The target is an AlpA family phage regulatory protein from Acinetobacter.

Target sequence: MSESTKKWLLLKEIASYSAQPEKQHVYKSGLNKGKVKIIKARPAKSGLLPVSEKTIWSWIRAGKFPKPIPLSESIRVWRVEEINEWISKKEEGITHE

Starting nanobody, numbered sequentially along the chain: DVQLVESGGGSVQAGGSLRLSCAASGKTFSIRSMGWFRQAPGKEREGVAAGISGLGSTYYADSVKGRFTVSLDNAENTVYLQMNSLKPEDTALYYCAAGRLIGTSPDMEKYMNYWGQGTQVTVSS

Here is the predicted structure of the unmutated complex.
């Protein structure tokens, strides 16, 4: 069956990413002191929620967002239904006239 | 809130093609699903095709797979339905729908919050 059924979500699908210009980082201490690291530019990416990965992890630590299901040491997922439940609860609390 | 405006309906002979479009306006920032439903005379409304904004995931009713293609323009909050190889049984009032939740299956009607007025598609034999 070649149906496209979406059951699982990755963090990169949920989070949004701001556009980032190219940056330079100059190390201020340690063995790398005085060296320059070029941080590449990135285009913006809109995810399913209008928040960064950092914000999502902060919410998880505070008990304000569902914890992911660890499929492996490096792969964490959420069920679509639990993200929908979270969205529904937030819309109830955020509704304004 | 959100207003949906369908266009592109009409009459065509069997084997022909039509392209429907639906533009969303208003408070569109939280729309995560858009899709097409249809209702033929004497039948219940059924899901035809839908997609999740930003994910590229699409869903089709079995009766339209291979003939219909849904596409979403996330920047314009617009969904399209390309209908090829049309059959008389495709004759129906076609509704655009949009929802704030992430649709997961062909049973997407429960995720839809906003509905258009519908556009008639008539396929003659």
């Amino acid at each position: 069956m070649s149906e496209s059924t979406k059951k699982w979500l990755l963090l990169k699908e949920i989070a949004s990413y701001s556009a980032q210009p190219e940056k330079q980082h100059v190390y201020k201490s340690g063995l790398n002191k005085g060296k320059v690291k070029i941080i590449k530019a990135r285009p913006a990416k809109s995810g399913l929620l209008p928040v960064s990965e950092k914000t999502i992890w902060s919410w998880i630590r505070a008990g304000k967002f569902p914890k992911p299901i660890p499929l492996s040491e490096s792969i964490r997922v959420w069920r679509v239904e639990e993200i929908n439940e979270w969205i529904s609860k937030k819309e109830e609390g955020i509704t304004h006239e | 809130d959100v207003q949906l405006v369908e266009s592109g309906g009409g009459s065509v002979q069997a084997g022909g093609s039509l392209r429907l479009s639906c533009a969303a306006s208003g408070k569109t920032f939280s729309i995560r699903s858009m899709g097409w439903f249809r209702q033929a005379p004497g039948k219940e409304r059924e899901g035809v095709a839908a997609g999740i904004s930003g994910l590229g995931s699409t869903y089709y009713a079995d009766s339209v797979k291979g003939r219909f293609t849904v596409s979403l323009d996330n920047a314009e909050n617009t969904v399209y339905l390309q209908m090829n190889s049309l059959k008389p049984e495709d004759t129906a009032l076609y509704y655009c729908a949009a929802g704030r939740l992430i649709g997961t299956s062909p049973d997407m009607e429960k995720y839809m919050n906003y509905w258009g007025q519908g556009t008639q598609v008539t396929v003659s034999s």

Every structure here is computed rather than measured, as is every judgment that a mutation strengthens, weakens or preserves binding.

## T104S

In the binder's CDR3, T104 only grazes the target's T5, K6 and V80. Is T104S bad news for binding?

It is predicted to be neither good nor bad. Serine settles against V80, while the binder's framework K65 loses its salt bridge to the target's E3. The starting design remains the parent, the best design so far and the basis of the next mutant.

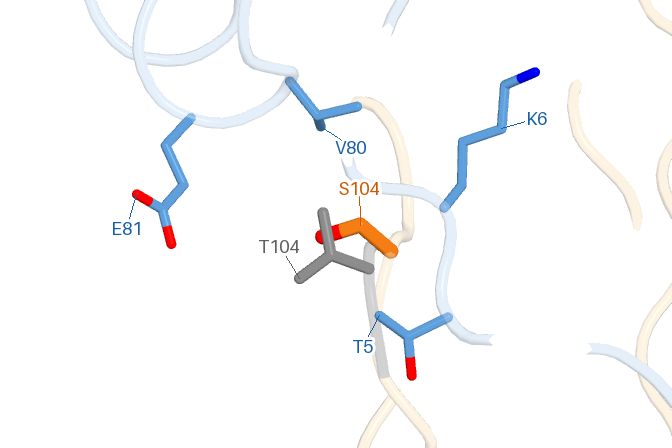
T104S near the target's T5, K6, V80 and E81, with the old side chain gray, the new one orange and target residues blue. In every panel, a dashed line is a polar contact in that particular model; some don't hold up in repeat predictions, and the text doesn't count them.

## S53R and S57T

In CDR2, S53 brushes the target's L48 and S57 brushes its K6. With S53R and S57T together, is binding tightened or loosened?

Tightened, by the look of the prediction. Both new residues keep those faint contacts, while the binder's L55 stops resting on L48 and the K65 salt bridge disappears. The contacts don't explain the gain, and neither mutation can take sole credit. This mutant becomes the parent.

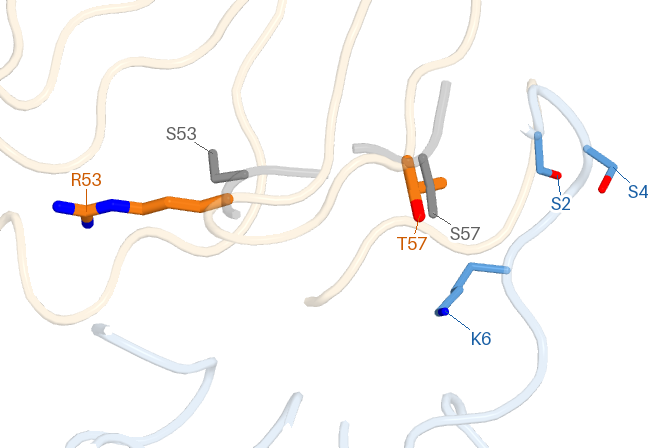
S57T and S53R, with the target's S2, S4 and K6.

## T58E

T58, also in CDR2, hardly reaches the target's S2. Which way does T58E move binding?

The prediction shows no real movement. Glutamate makes only glancing contact with the target's E3, probably too little for their like charges to matter. The parent stays.

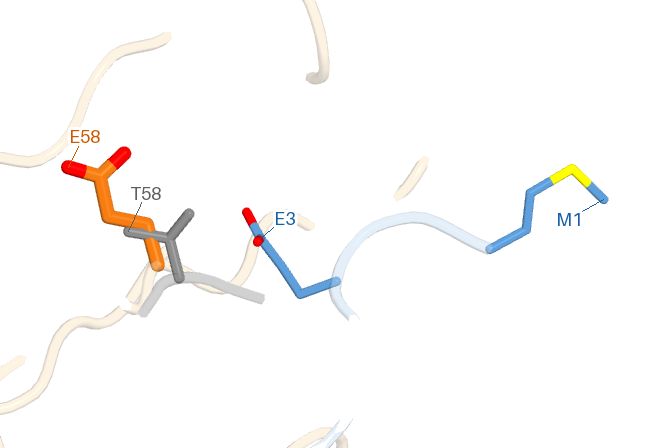
T58E beside the target's M1 and E3.

## T57N and I102F

T57 skims the target's K6. I102, in CDR3, nestles against the target's L48, V80 and I83, and its backbone hydrogen-bonds to N84. Does combining T57N with I102F improve or worsen binding?

It worsens predicted binding drastically, leaving no trustworthy model of the complex. Phenylalanine may be too bulky for that hydrophobic patch, though T57N could also contribute. Both are discarded.

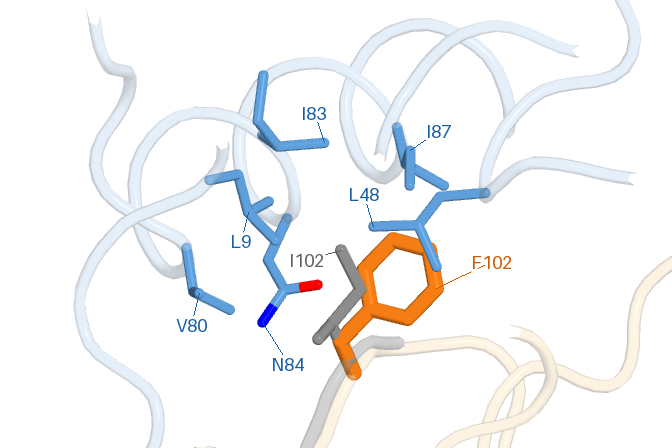
I102F amid the target's L9, L48, V80, I83, N84 and I87.

## I102S

Now only I102 changes, the residue lying against the target's L48, V80 and I83. Does binding drop with I102S?

Yes, predicted binding drops steeply, and again the binder finds no reliable placement. A small, polar serine presumably leaves the greasy patch uncovered. Together with the phenylalanine mutant, this suggests that the site wants a hydrophobic side chain of about isoleucine's size. I102 stays.

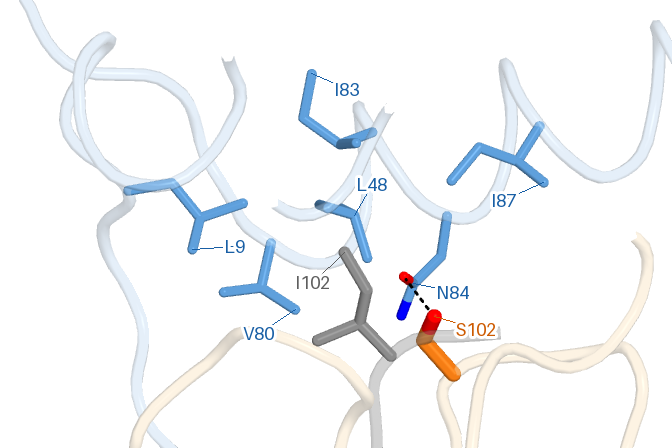
I102S amid the target's L9, L48, V80, I83, N84 and I87.

## T104S with R53 and T57 in place

In the current parent, T104 leans on the target's V80. How would the binder fare with T104S now?

Likely better than the parent, the prediction says. Serine keeps the V80 contact, and its backbone hydrogen-bonds to the backbone of the target's K6. Shedding a methyl group may let the loop sit closer. The same mutation was neutral earlier, so its value appears to depend on the rest of the binder. It is carried forward.

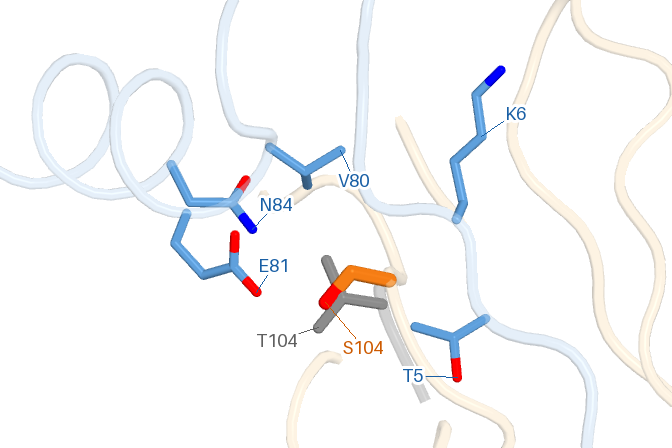
T104S with the target's T5, K6, V80, E81 and N84.

## P106G

P106, in CDR3, lies against M1, E3 and S4 at the target's N-terminus. Does P106G hurt binding?

No, it is predicted to make little difference. Glycine retains just a light touch on S4, but the binder's Y59 now presses against that residue, perhaps compensating. The parent keeps its proline.

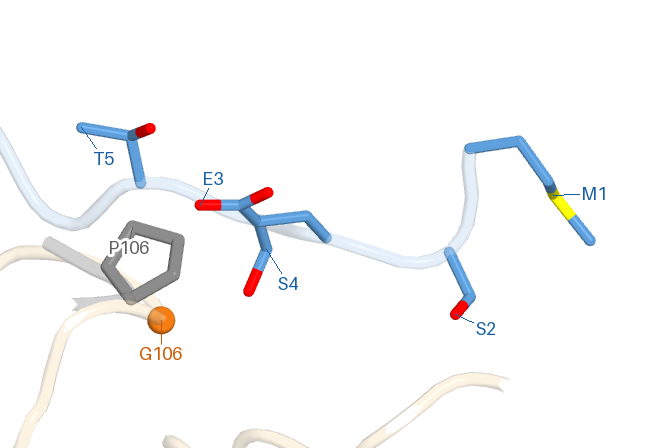
P106G along the target's M1, S2, E3, S4 and T5.

## R100K

R100, in CDR3, rests against the target's helical E91 and forms a salt bridge with it. Does R100K tighten or loosen the grip?

Seemingly neither, in the prediction. Lysine keeps the positive charge but loses the bridge, only brushing the target's I87 and E91. That bridge apparently adds little, as is common for charge pairs exposed to water. R100 remains.

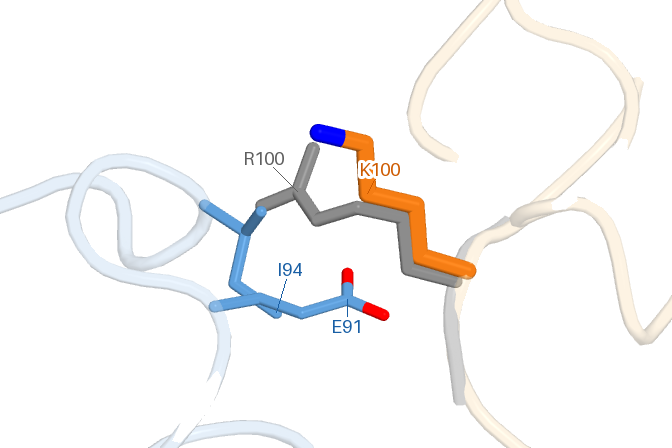
R100K near the target's E91 and I94.

## R53I and P106S

R53 grazes the target's L48, while P106 sits against its M1, E3 and S4. In which direction do R53I and P106S together shift binding?

Downward, as computed. Isoleucine still only grazes L48, and serine has no lasting target contact. The binder's Y59 picks up S4, but its R32 slips off L48. Since glycine was tolerated at 106, R53I is a plausible cause, although the pair can't be separated. Neither is kept.

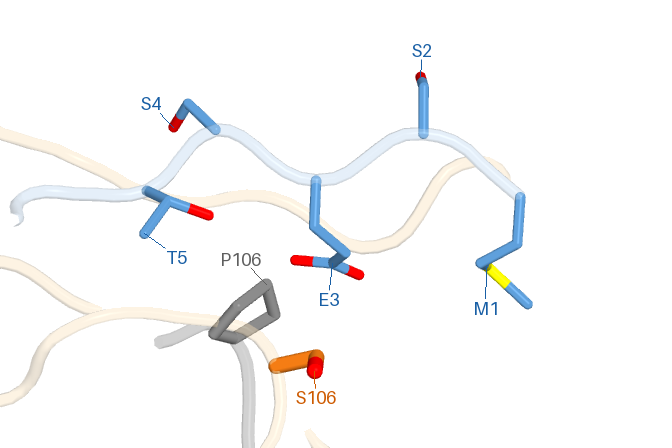
P106S along the target's M1, S2, E3, S4 and T5.

## R100N

R100 still holds its salt bridge to the target's E91. Does R100N, which removes the charge, improve or worsen binding?

Neither; the prediction looks neutral. Asparagine rests against E91 without a bridge. As with lysine, the ion pair seems dispensable, and now the charge does too. The parent is unchanged.

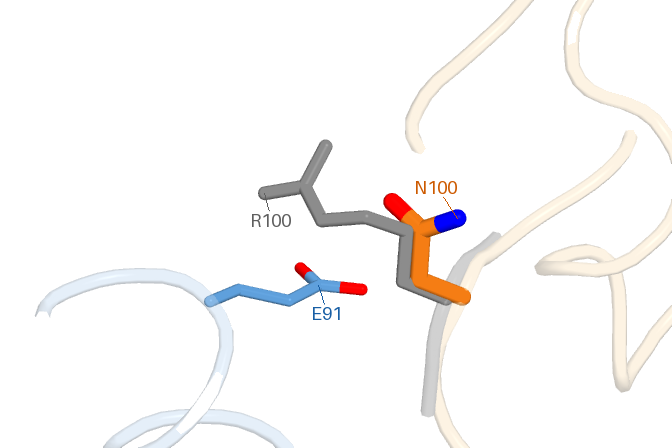
R100N beside the target's E91.

## Y59L and D107N

Y59, in CDR2, contacts the target's M1 and hydrogen-bonds to the backbone of its K6. D107, in CDR3, has no consistent target contact. Does binding fall with Y59L and D107N?

Yes, it is predicted to fall. Leucine lies against the target's S4 and T5, and N107 stays out of contact. The binder's L55 gains contact with L48 and its D62 with M1, while R32 lets go of L48. Leucine lacks tyrosine's hydroxyl, so the lost hydrogen bond is a likely reason, though D107N may share the blame. Both are dropped.

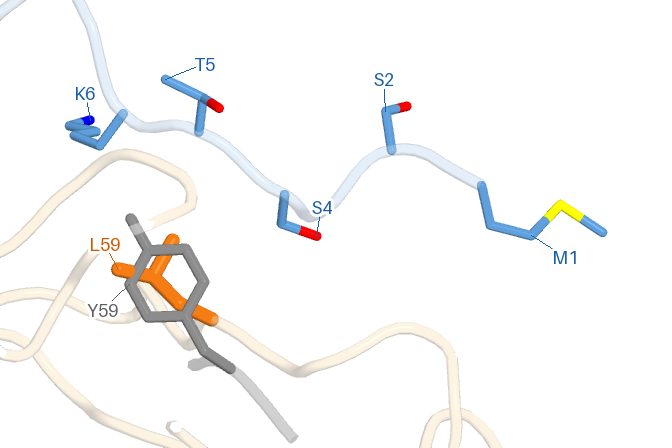
Y59L with the target's M1, S2, S4, T5 and K6.

## S104Y

S104 touches the target's V80 and shares a backbone hydrogen bond with its K6. How would S104Y compare with the parent?

It is expected to bind less well. Tyrosine spreads over the target's T5, V80 and E81, but the K6 bond goes, as does the contact between the binder's R32 and the target's L48. The ring may prop the loop away from a spot that better suits serine or threonine. S104 stays.

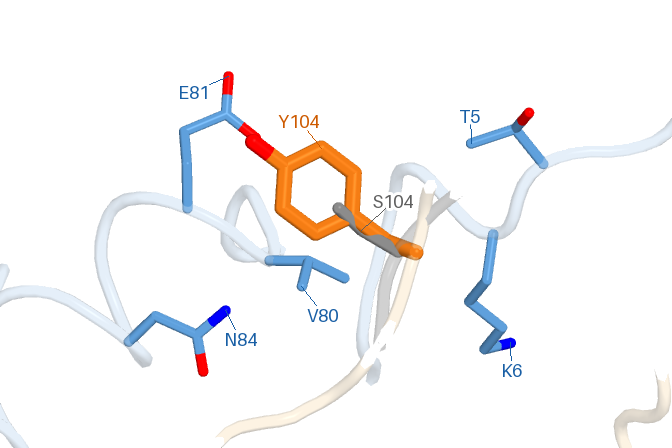
S104Y with the target's T5, K6, V80, E81 and N84.

## R32N and Y111F

R32, in CDR1, hydrogen-bonds to the backbone of the target's L48 and lies against L48 and I87. Y111, in CDR3, skims the target's N84. Are R32N and Y111F together bad news?

Yes, very bad news for predicted binding. N32 scarcely reaches L48 and I87, while F111 skims N84 as before. Asparagine is probably too short to replace arginine, whose long stem packs while its tip donates hydrogen bonds. Still, the effect of Y111F isn't isolated. The parent stands.

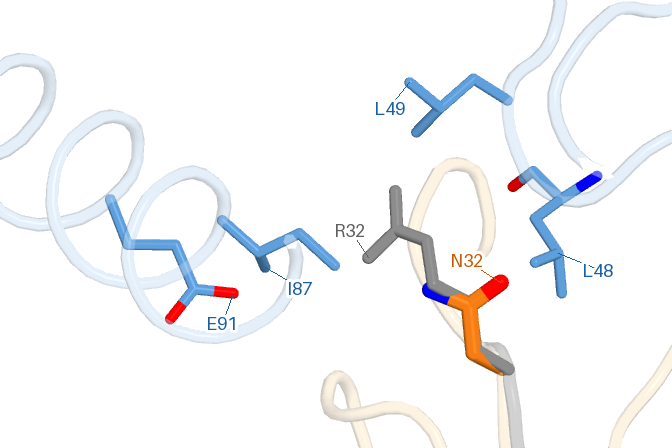
R32N facing the target's L48, L49, I87 and E91.

## L101S

L101, in CDR3, covers N84 and I87 on a target helix. Is binding tighter or looser with L101S?

Much looser, according to the prediction. Serine loses I87 and only just reaches N84. As at neighboring position 102, a small polar group seems unable to stand in for a branched hydrophobic one. L101 is retained.

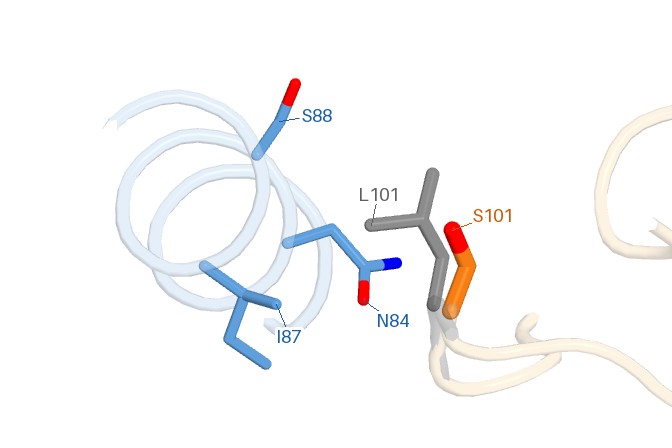
L101S facing the target's N84, I87 and S88.

## G103I

G103, in CDR3, makes faint contact with the target's K6. Which way does binding go with G103I?

Upward, in the prediction. Isoleucine also has little contact with K6. The binder's Y59 gains the target's T5, while I102 loses I83 and S104 loses its backbone bond to K6, so that bond is evidently not essential. The contacts offer no clear explanation, though replacing a flexible glycine may steady the loop. This mutant becomes the parent.

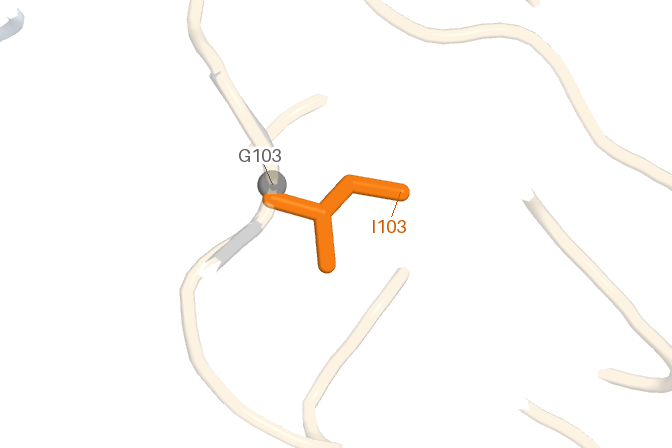
G103I, with no target residue close enough to be drawn.

## Y111L

Y111 has only a passing contact with the target's N84. Does Y111L improve or worsen binding?

It worsens predicted binding. Leucine makes no stable target contact, although the binder's I102 regains the target's I83. So small a change in contacts hardly explains the loss; the aromatic ring may help support CDR3. The parent keeps Y111.

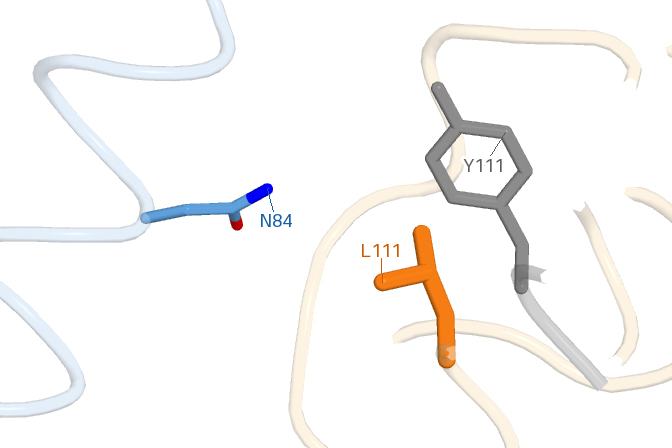
Y111L near the target's N84.

## What this target wants

The best design carries S53R, S57T, G103I and T104S. It is predicted to bind far better than the starting nanobody, and its interface is modelled with confidence.

Its sequence: DVQLVESGGGSVQAGGSLRLSCAASGKTFSIRSMGWFRQAPGKEREGVAAGIRGLGTTYYADSVKGRFTVSLDNAENTVYLQMNSLKPEDTALYYCAAGRLIISSPDMEKYMNYWGQGTQVTVSS

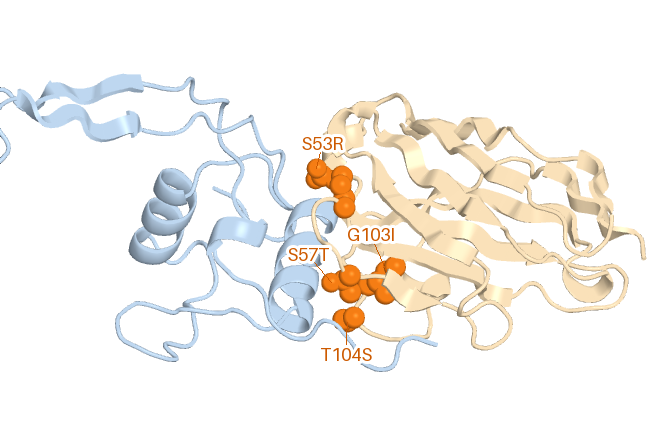
The whole final complex, with the target pale blue, the binder pale orange and side chains that differ from the start as orange spheres.

Above all, the predictions favor branched hydrophobic side chains at the binder's 101 and 102. L101 covers the target's N84 and I87, while I102 meets L48 and V80 and hydrogen-bonds to N84 through its backbone. Beside them, a long, positive side chain appears to suit position 32: R32 bonds to the L48 backbone, lies along L48 and I87, and in this design forms a salt bridge with E91.

CDR2 supplies further hydrogen bonds to the target's loops, from R53 to the backbone of G47 and from Y59 to that of K6. Around these, the binder's I52, L55 and Y59 rest on the target's K6, E13 and T5, respectively. In CDR3, the predictions prefer isoleucine to glycine at 103, a small residue at 104 against the target's V80, and tyrosine to leucine at 111. Positions 58, 100 and 106 tolerate the single mutations tried.

The predictions argue against serine at 101 or 102 and a bulky ring at 104. Phenylalanine at 102, asparagine at 32, isoleucine at 53 and leucine at 59 also look risky, though each was tried only alongside another mutation.